The target is the RNA polymerase sigma factor 70 region 4 type 2 domain-containing protein from Micromonospora globispora.

Target sequence: MTYEEALDLLPVRYAQALHLRRLGCDEQAIAAELAVEPAAVGPMLQLAEAKLARLLAEPAEVAPSEGRGLQSPPEV

Starting antibody Fv, numbered sequentially along each chain: VH: EVQLQQSGADLVKPGASVKLSCTASGFIFRLNFMHWVKQRPEQGLEWIGRIAPINGITKYDPKFQGKATITTDTSSNTAYLQLSSLTSEDTAVYYCASPQLLHEQILDYWGQGTSVTVSS VL: DIQMTQSPASLSASVGETVTITCRASGNIRRELAWYQQKQGKSPQLLVYSASRLADGVPSRFSGSGSGTQYSLKINSLQPEDFGSYYCQHYYTDLITFGGGTKLEIK

Predicted starting complex, target first:
Amino acid sequence: MTYEEALDLLPVRYAQALHLRRLGCDEQAIAAELAVEPAAVGPMLQLAEAKLARLLAEPAEVAPSEGRGLQSPPEV
Amino acid sequence: EVQLQQSGADLVKPGASVKLSCTASGFIFRLNFMHWVKQRPEQGLEWIGRIAPINGITKYDPKFQGKATITTDTSSNTAYLQLSSLTSEDTAVYYCASPQLLHEQILDYWGQGTSVTVSS
Amino acid sequence: DIQMTQSPASLSASVGETVTITCRASGNIRRELAWYQQKQGKSPQLLVYSASRLADGVPSRFSGSGSGTQYSLKINSLQPEDFGSYYCQHYYTDLITFGGGTKLEIK
């Protein structure tokens, strides 16, 4: 799947962190914008990138009827 | 509803500069990229560049380096395109365009376009 | 830089026909491709993103497909409002480019 498709499947806070980095924000600016501790940003980005990498490795259009097997983002 | 309202048409002389504006509403301006696109008469679309309003970081197509300058004023939700040293090659319609939030380069929203005519 | 080659440059078709427009990228763009429609005298409008996803409000007679370097926009059962120009755009890198466009005219 594409980057944008993968972003839509991520938890909102993870997608927001990745977006802020794409805007050119450093970890302190990301922490300020998301109202989280600066120390939490590195681990958050690592988890977001790991989930993103897994989604990007999936075939983009192999089985839409089987796409429901993908785990939905957590509600929190 | 997202709206991108552009400034009115300009008739300008060669060698002058022009500054076009694009005022956004209906989304969080500081968190959305803003792009500028050129279309010469009966020609295709050319990407000029983009800006991240939150920090002012820009990216330009090399073809427009030195010709175009993109800036923003986040207090007024306005992006600007300045074109310098105008020639007949700059006669075109100029569009601002923006992705939906969290997207970067898919141009979901477009302004109505601003016509710039460069003539003696 | 990735270049986009769009074909055909112009196309005549009748209402009710099915048409296909293609874009070829000079490198793999991993389905990071959008299609835009521009009606005479109007701004472009997003039709398709991620190669195959329809933007909100786009009729289902439009469909996008492709992967790697080869992409297509298909318009089933053409309607009078579909005539105009069509552009592909890659967004795989931060130096995005548009295809040269296809003018779709009524026969």
């Amino acid at each position: 799947m594409t980057y944008e498709e993968a972003l839509d499947l991520l938890p909102v806070r993870y997608a927001q962190a990745l977006h802020l980095r794409r805007l050119g924000c450093d970890e302190q600016a990301i922490a300020a914008e998301l109202a989280v501790e600066p120390a939490a940003v590195g681990p958050m980005l690592q988890l977001a990138e790991a989930k993103l990498a897994r989604l990007l490795a999936e075939p983009a259009e192999v089985a839409p009827s089987e796409g429901r097997g993908l785990q939905s983002p957590p509600e929190v | 509803e997202v709206q991108l309202q552009q400034s009115g048409a300009d008739l300008v002389k060669p060698g002058a500069s022009v500054k076009l504006s694009c005022t956004a509403s209906g989304f969080i301006f500081r968190l959305n990229f803003m792009h500028w696109v050129k279309q010469r008469p009966e020609q295709g679309l050319e990407w000029i560049g983009r800006i991240a309003p939150i920090n002012g970081i820009t990216k330009y197509d090399p073809k427009f380096q030195g010709k175009a300058t993109i800036t923003t004023d986040t207090s007024s939700n306005t992006a600007y395109l300045q074109l310098s040293s105008l020639t007949s090659e700059d006669t075109a319609v100029y569009y601002c365009a923006s992705p939906q939030l969290l997207h970067e380069q898919i141009l979901d929203y477009w302004g109505q376009g601003t016509s710039v005519t460069v003539s003696s | 830089d990735i270049q986009m080659t769009q074909s055909p440059a112009s196309l005549s078709a009748s209402v009710g026909e099915t048409v296909t427009i293609t874009c070829r990228a000079s490198g793999n763009i991993r389905r990071e491709l959008a299609w835009y429609q521009q009606k005479q005298g109007k701004s472009p409008q997003l039709l398709v993103y991620s190669a195959s996803r329809l933007a909100d409000g786009v009729p289902s007679r439009f469909s996008g497909s492709g992967s790697g370097t080869q992409y297509s926009l298909k318009i089933n059962s053409l309607q009078p409002e579909d005539f105009g120009s069509y552009y592909c755009q890659h967004y795989y890198t931060d130096l995005i480019t548009f295809g040269g466009g296809t003018k779709l005219e009524i026969k």

Every structure and effect here comes from a computer prediction of the interface, not from measurement.

The first mutant combines VH Ile54 to Val, Leu102 to Trp and Ile106 to Glu. On the target, Ile54 touches Leu23 and Cys25, Leu102 touches Ala15, Gln16 and His19, and Ile106 touches Glu4. This variant is predicted to bind less strongly. It has no reliable pose, so charge repulsion from target Glu4 is only a guess.

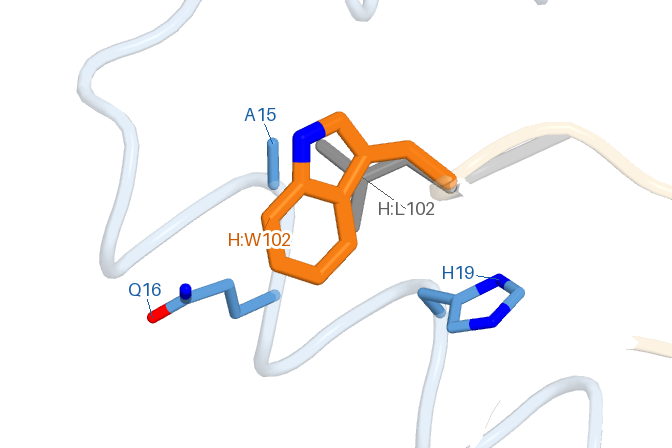
VH Leu102 to Trp, with the old side chain gray, the new one orange, and target Ala15, Gln16 and His19 blue. The close-ups each come from a single predicted structure, whose polar contacts are dashed; a bond that most other predictions lack is treated as absent in the text.

Back on the starting design, take VH Leu31 to Ile. The leucine rests against target Glu33, and its backbone hydrogen-bonds to target His19. The mutant is predicted to bind far less tightly, and the model cannot place it confidently. Branching closer to the backbone may fit this spot poorly.

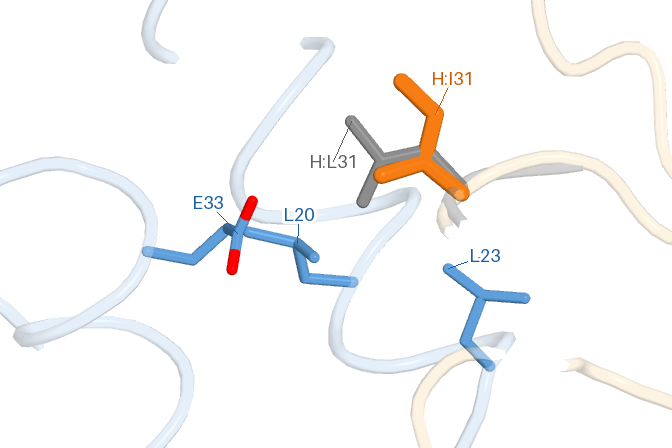
VH Leu31 to Ile beside target Leu20, Leu23 and Glu33.

Next come VH Arg30 to Lys, VH Leu31 to Gly and VL Arg31 to Asn. Besides Leu31, this replaces a salt bridge partner of target Glu33 (VH Arg30) and a residue grazing target Thr2 and Ala60 (VL Arg31). So here's the deal: predicted binding is much worse. No dependable pose emerges, though losing Leu31 is a plausible cause.

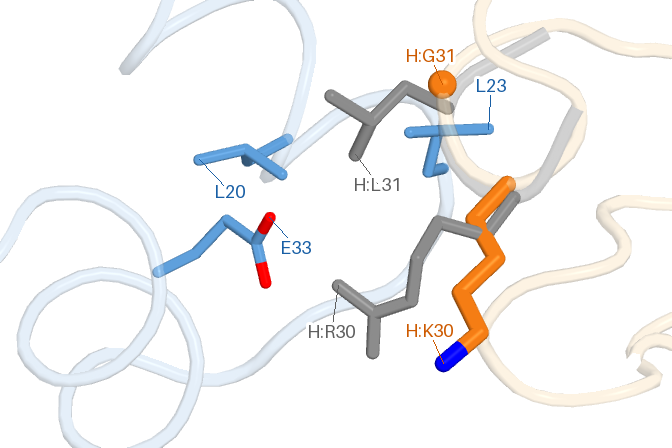
VH Leu31 to Gly and Arg30 to Lys near target Leu20, Leu23 and Glu33.

In CDR-H3, try VH Leu102 to Tyr, His103 to Ala and Glu104 to Tyr. The old residues respectively cover target Ala15, Gln16 and His19, touch target Glu4, and salt-bridge to target Arg22. Following these mutations, the antibody is expected to bind more tightly, and all three are kept. Tyr102 hydrogen-bonds to target Gln16 and contacts His19, Leu70 and Pro74, Tyr104 lies against target Arg22, and Ala103 makes little contact. The broad rings may cover more surface, but no single mutation can be credited.

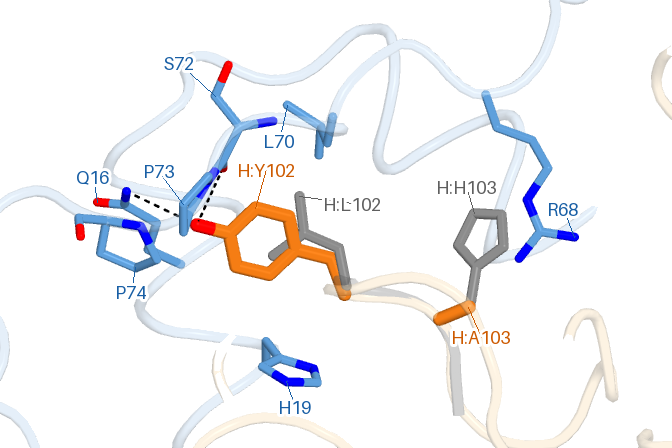
VH Leu102 to Tyr and His103 to Ala among target Gln16, His19, Arg68, Leu70 and Pro74.

VH Asp108 to Tyr replaces a residue that salt-bridges to target Arg68. Upon mutation, the modelled complex forms about as readily as with the best design so far, so Asp stays. The tyrosine finds no lasting partner, the pose shifts, and other contacts with target Arg68 and Pro73 go. These seem dispensable.

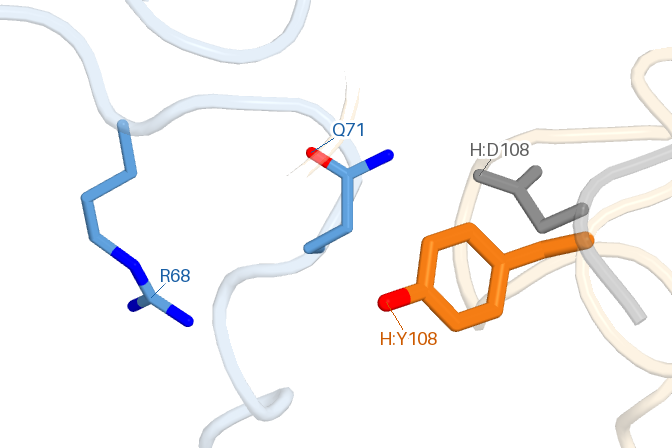
VH Asp108 to Tyr near target Arg68 and Gln71.

VL Arg31 to Thr alters a side chain resting on target Ala60. The mutation makes predicted binding essentially no different and is not kept. Threonine makes no stable contact. Two nearby hydrogen bonds vanish, but so does a close approach between VL Glu32 and target Glu4, perhaps evening things out.

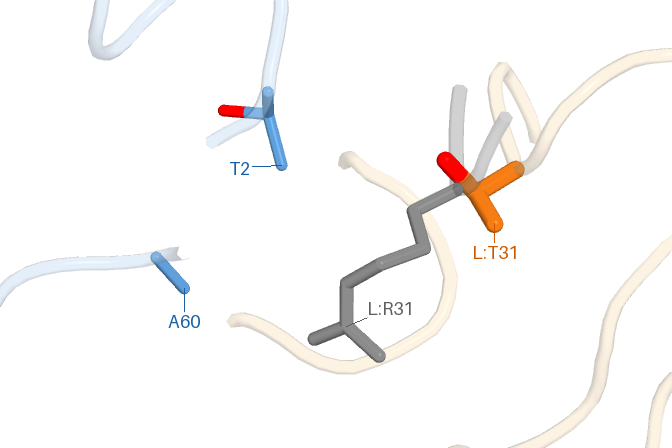
VL Arg31 to Thr near target Thr2 and Ala60.

Now consider VH Leu31 to Ala, where the leucine currently touches target Pro74 and keeps its backbone bond to target His19. This variant is expected to bind far less strongly, and its pose is uncertain. Alanine has the same backbone, so I infer that leucine's size and shape help position the loop.

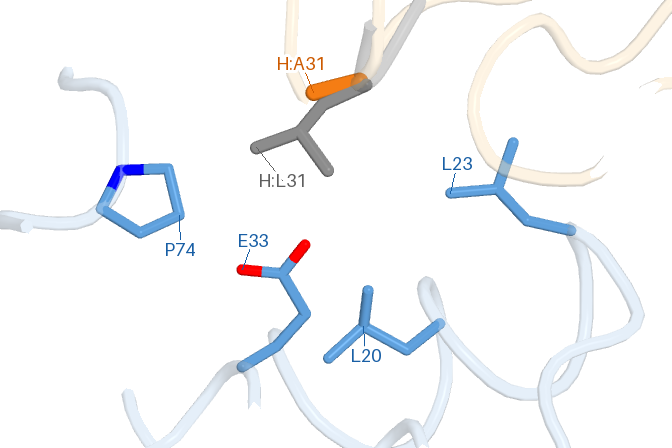
VH Leu31 to Ala near target Leu20, Leu23, Glu33 and Pro74.

Another mutant carries VH Ile28 to Val, Tyr102 to Leu and Tyr104 to Lys. On the target, Ile28 touches Pro73, Tyr102 bonds to Gln16, and Tyr104 leans on Arg22. It is computed to bind far less tightly than the best design so far. There is no trustworthy pose, but losing both rings and putting a positive charge near target Arg22 could each hurt.

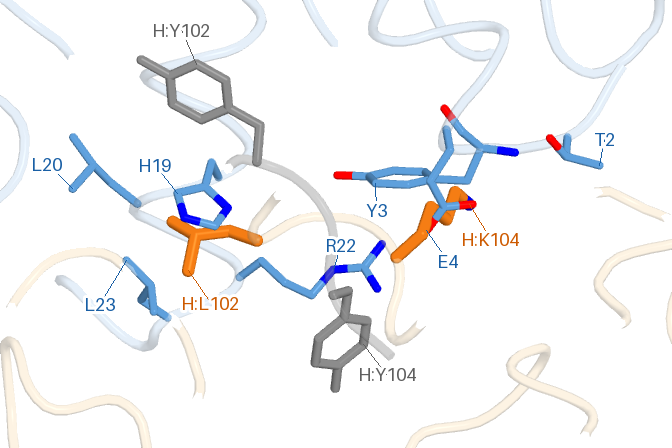
VH Tyr102 to Leu and Tyr104 to Lys with target Glu4, His19, Arg22 and Leu23.

VH Leu101 to Met changes a residue sitting against target Pro73. Here's the deal with this one: predicted binding is about the same, and Leu stays. Methionine only brushes target Gly69, Leu70 and Gln71, suggesting that the proline contact adds little.

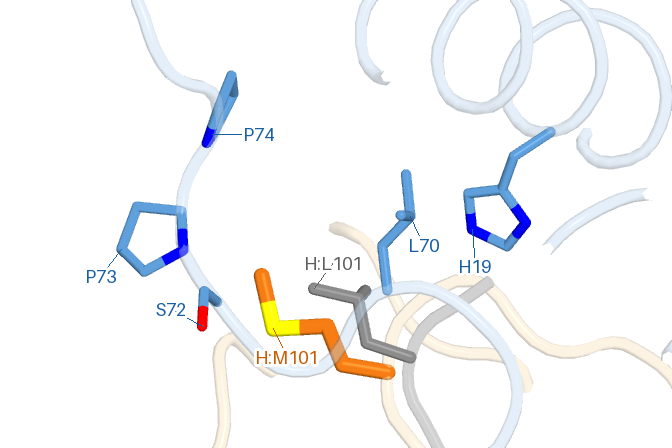
VH Leu101 to Met near target His19, Leu70 and Pro73.

Then there is VH Ile57 to Leu with VH Leu101 to Val and VL Arg30 to Asn. The originals respectively touch target Gly24, touch target Pro73 and hydrogen-bond to the backbone of target Leu56. Following these mutations, the antibody is expected to bind less tightly. All three replacements make only glancing contact, so small losses may add up.

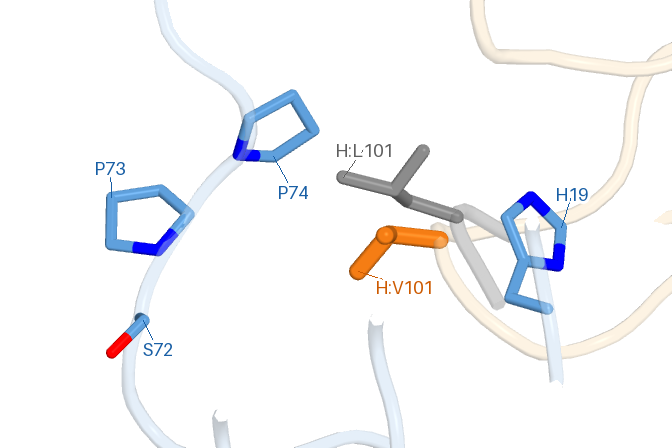
VH Leu101 to Val near target His19, Ser72, Pro73 and Pro74.

VH Ala103 to Gln lengthens a residue that scarcely reaches target His19 and Arg68. Upon mutation, the modelled complex forms more readily, and this becomes the best design so far. Gln103 packs against target Glu4 and Arg68, while VH Tyr104 gains a hydrogen bond to target Arg22. A longer, neutral polar side chain plausibly suits a gap between opposite charges.

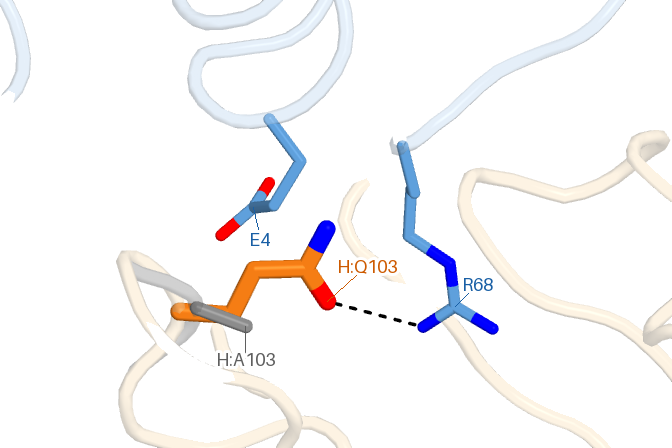
VH Ala103 to Gln with target Glu4 and Arg68.

VH Gln105 to Glu adds charge at a position with no consistent target contact. It makes predicted binding much weaker. The glutamate salt-bridges to target Arg22 but also sits near target Glu4. Meanwhile VH Arg50 ends up close to Arg22, and VH Tyr104 loses its hydrogen bond there. The like-charge pairs probably outweigh the new bridge.

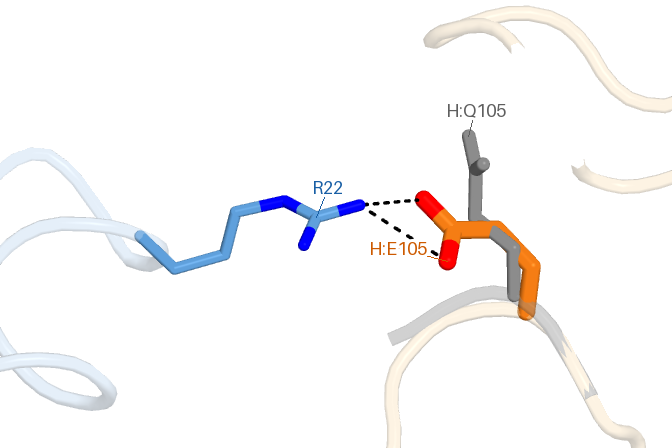
VH Gln105 to Glu beside target Arg22.

Now combine VH Tyr102 to Leu, VH Ile106 to Leu and VL Arg30 to Ser. The old residues respectively bond to target Gln16, touch target Glu4 and bond to the backbone of target Leu56. This variant is predicted to bind less strongly. Leu102 still covers target Gln16 and His19 but lacks the hydrogen bond, Leu106 meets target Arg68 instead, and Ser30 hardly touches anything. The missing tyrosine is a suspect, though it isn't isolated.

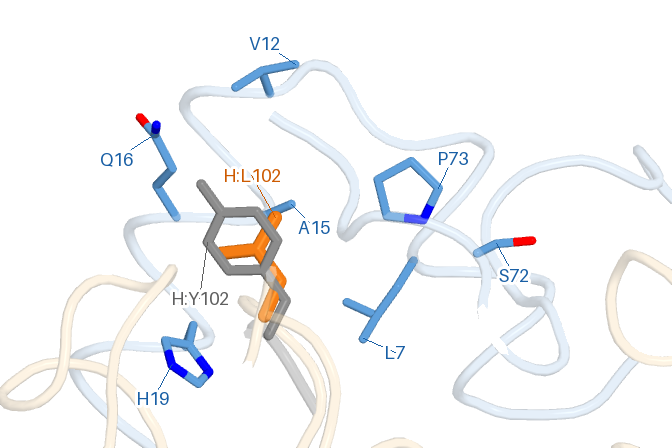
VH Tyr102 to Leu with target Val12, Ala15, Gln16 and His19.

Next are VH Gln103 to Arg, VH Tyr104 to His and VL Ile96 to Leu. Gln103 contacts target Glu4 and Arg68, Tyr104 bonds to target Arg22, and Ile96 has no regular partner. The mutant is predicted to bind less tightly than the best design so far. His104 keeps the bond and Leu96 stays uninvolved, but Arg103 merely grazes target Gln71, and the VH Asp108 salt bridge goes. Arginine may sit badly near target Arg68.

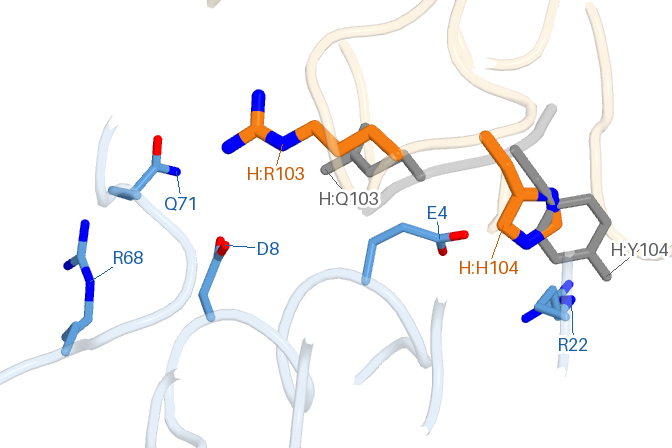
VH Gln103 to Arg and Tyr104 to His near target Glu4, Arg22, Arg68 and Gln71.

VL Arg53 to Lys swaps a residue that salt-bridges to target Glu5 and hydrogen-bonds to the backbone of target Pro64. The deal here is that predicted binding is worse. Lysine keeps the bridge but not the backbone bond, and VL Ser50 stops packing against target Thr2. Arginine's broader tip may support this patch better than charge alone.

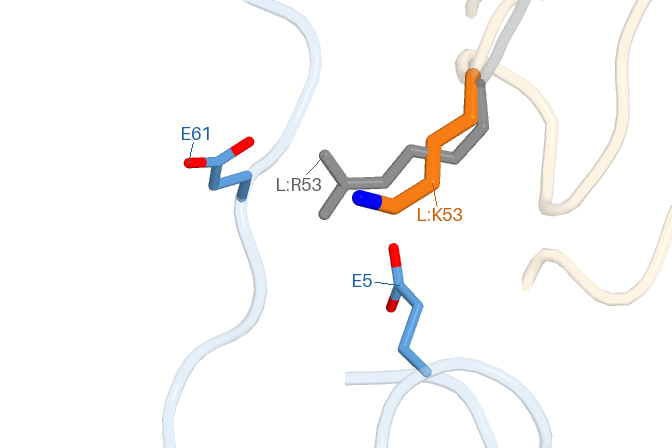
VL Arg53 to Lys near target Glu5 and Glu61.

VL Arg30 to Phe is paired with VL Tyr91 to His. Arg30 bonds to the backbone of target Leu56, and Tyr91 rests on target Glu4. Following these mutations, the antibody is expected to bind more tightly, and both are kept. His91 adds a hydrogen bond to Glu4, whereas Phe30 only skims target Thr2. That points toward histidine, although neither is tested alone. VL Arg53 loses its bond to target Pro64 here too, so that bond seems optional.

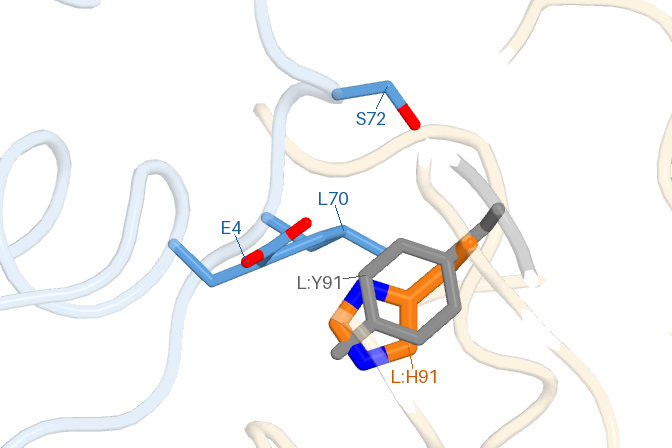
VL Tyr91 to His near target Glu4, Leu70 and Ser72.

That mutant is the best overall, carrying VH Tyr102, Gln103 and Tyr104 plus VL Phe30 and His91. Its predicted binding is far better than the start's, with moderate confidence in the interface.

Final sequence: VH: EVQLQQSGADLVKPGASVKLSCTASGFIFRLNFMHWVKQRPEQGLEWIGRIAPINGITKYDPKFQGKATITTDTSSNTAYLQLSSLTSEDTAVYYCASPQLYQYQILDYWGQGTSVTVSS VL: DIQMTQSPASLSASVGETVTITCRASGNIFRELAWYQQKQGKSPQLLVYSASRLADGVPSRFSGSGSGTQYSLKINSLQPEDFGSYYCQHHYTDLITFGGGTKLEIK

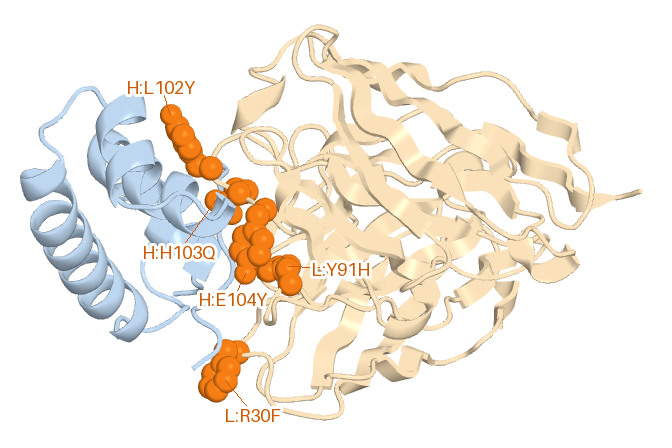
The final complex, with the target pale blue, the antibody pale orange and the changed side chains as orange spheres.

So what does this target want? Along its helix from Gln16 to Leu23, the predictions favor leucine at VH 31 and tyrosines at VH 102 and 104, whose rings can both pack and hydrogen-bond. VH Phe33, Ala52 and Ile54 supply nonpolar cover for target Leu23, and VH Arg30 pairs with target Glu33, though none is tested alone. Around target Glu4 and Glu5, the predictions favor hydrogen-bond donors: Gln at VH 103, Arg at VL 53 and probably His at VL 91.

They disfavor shrinking or reshaping VH Leu31, putting an acid at VH 105, and replacing VL Arg53 with Lys. Contacts from VH 101, VH 108 and VL 31 to the target's C-terminal stretch appear more negotiable.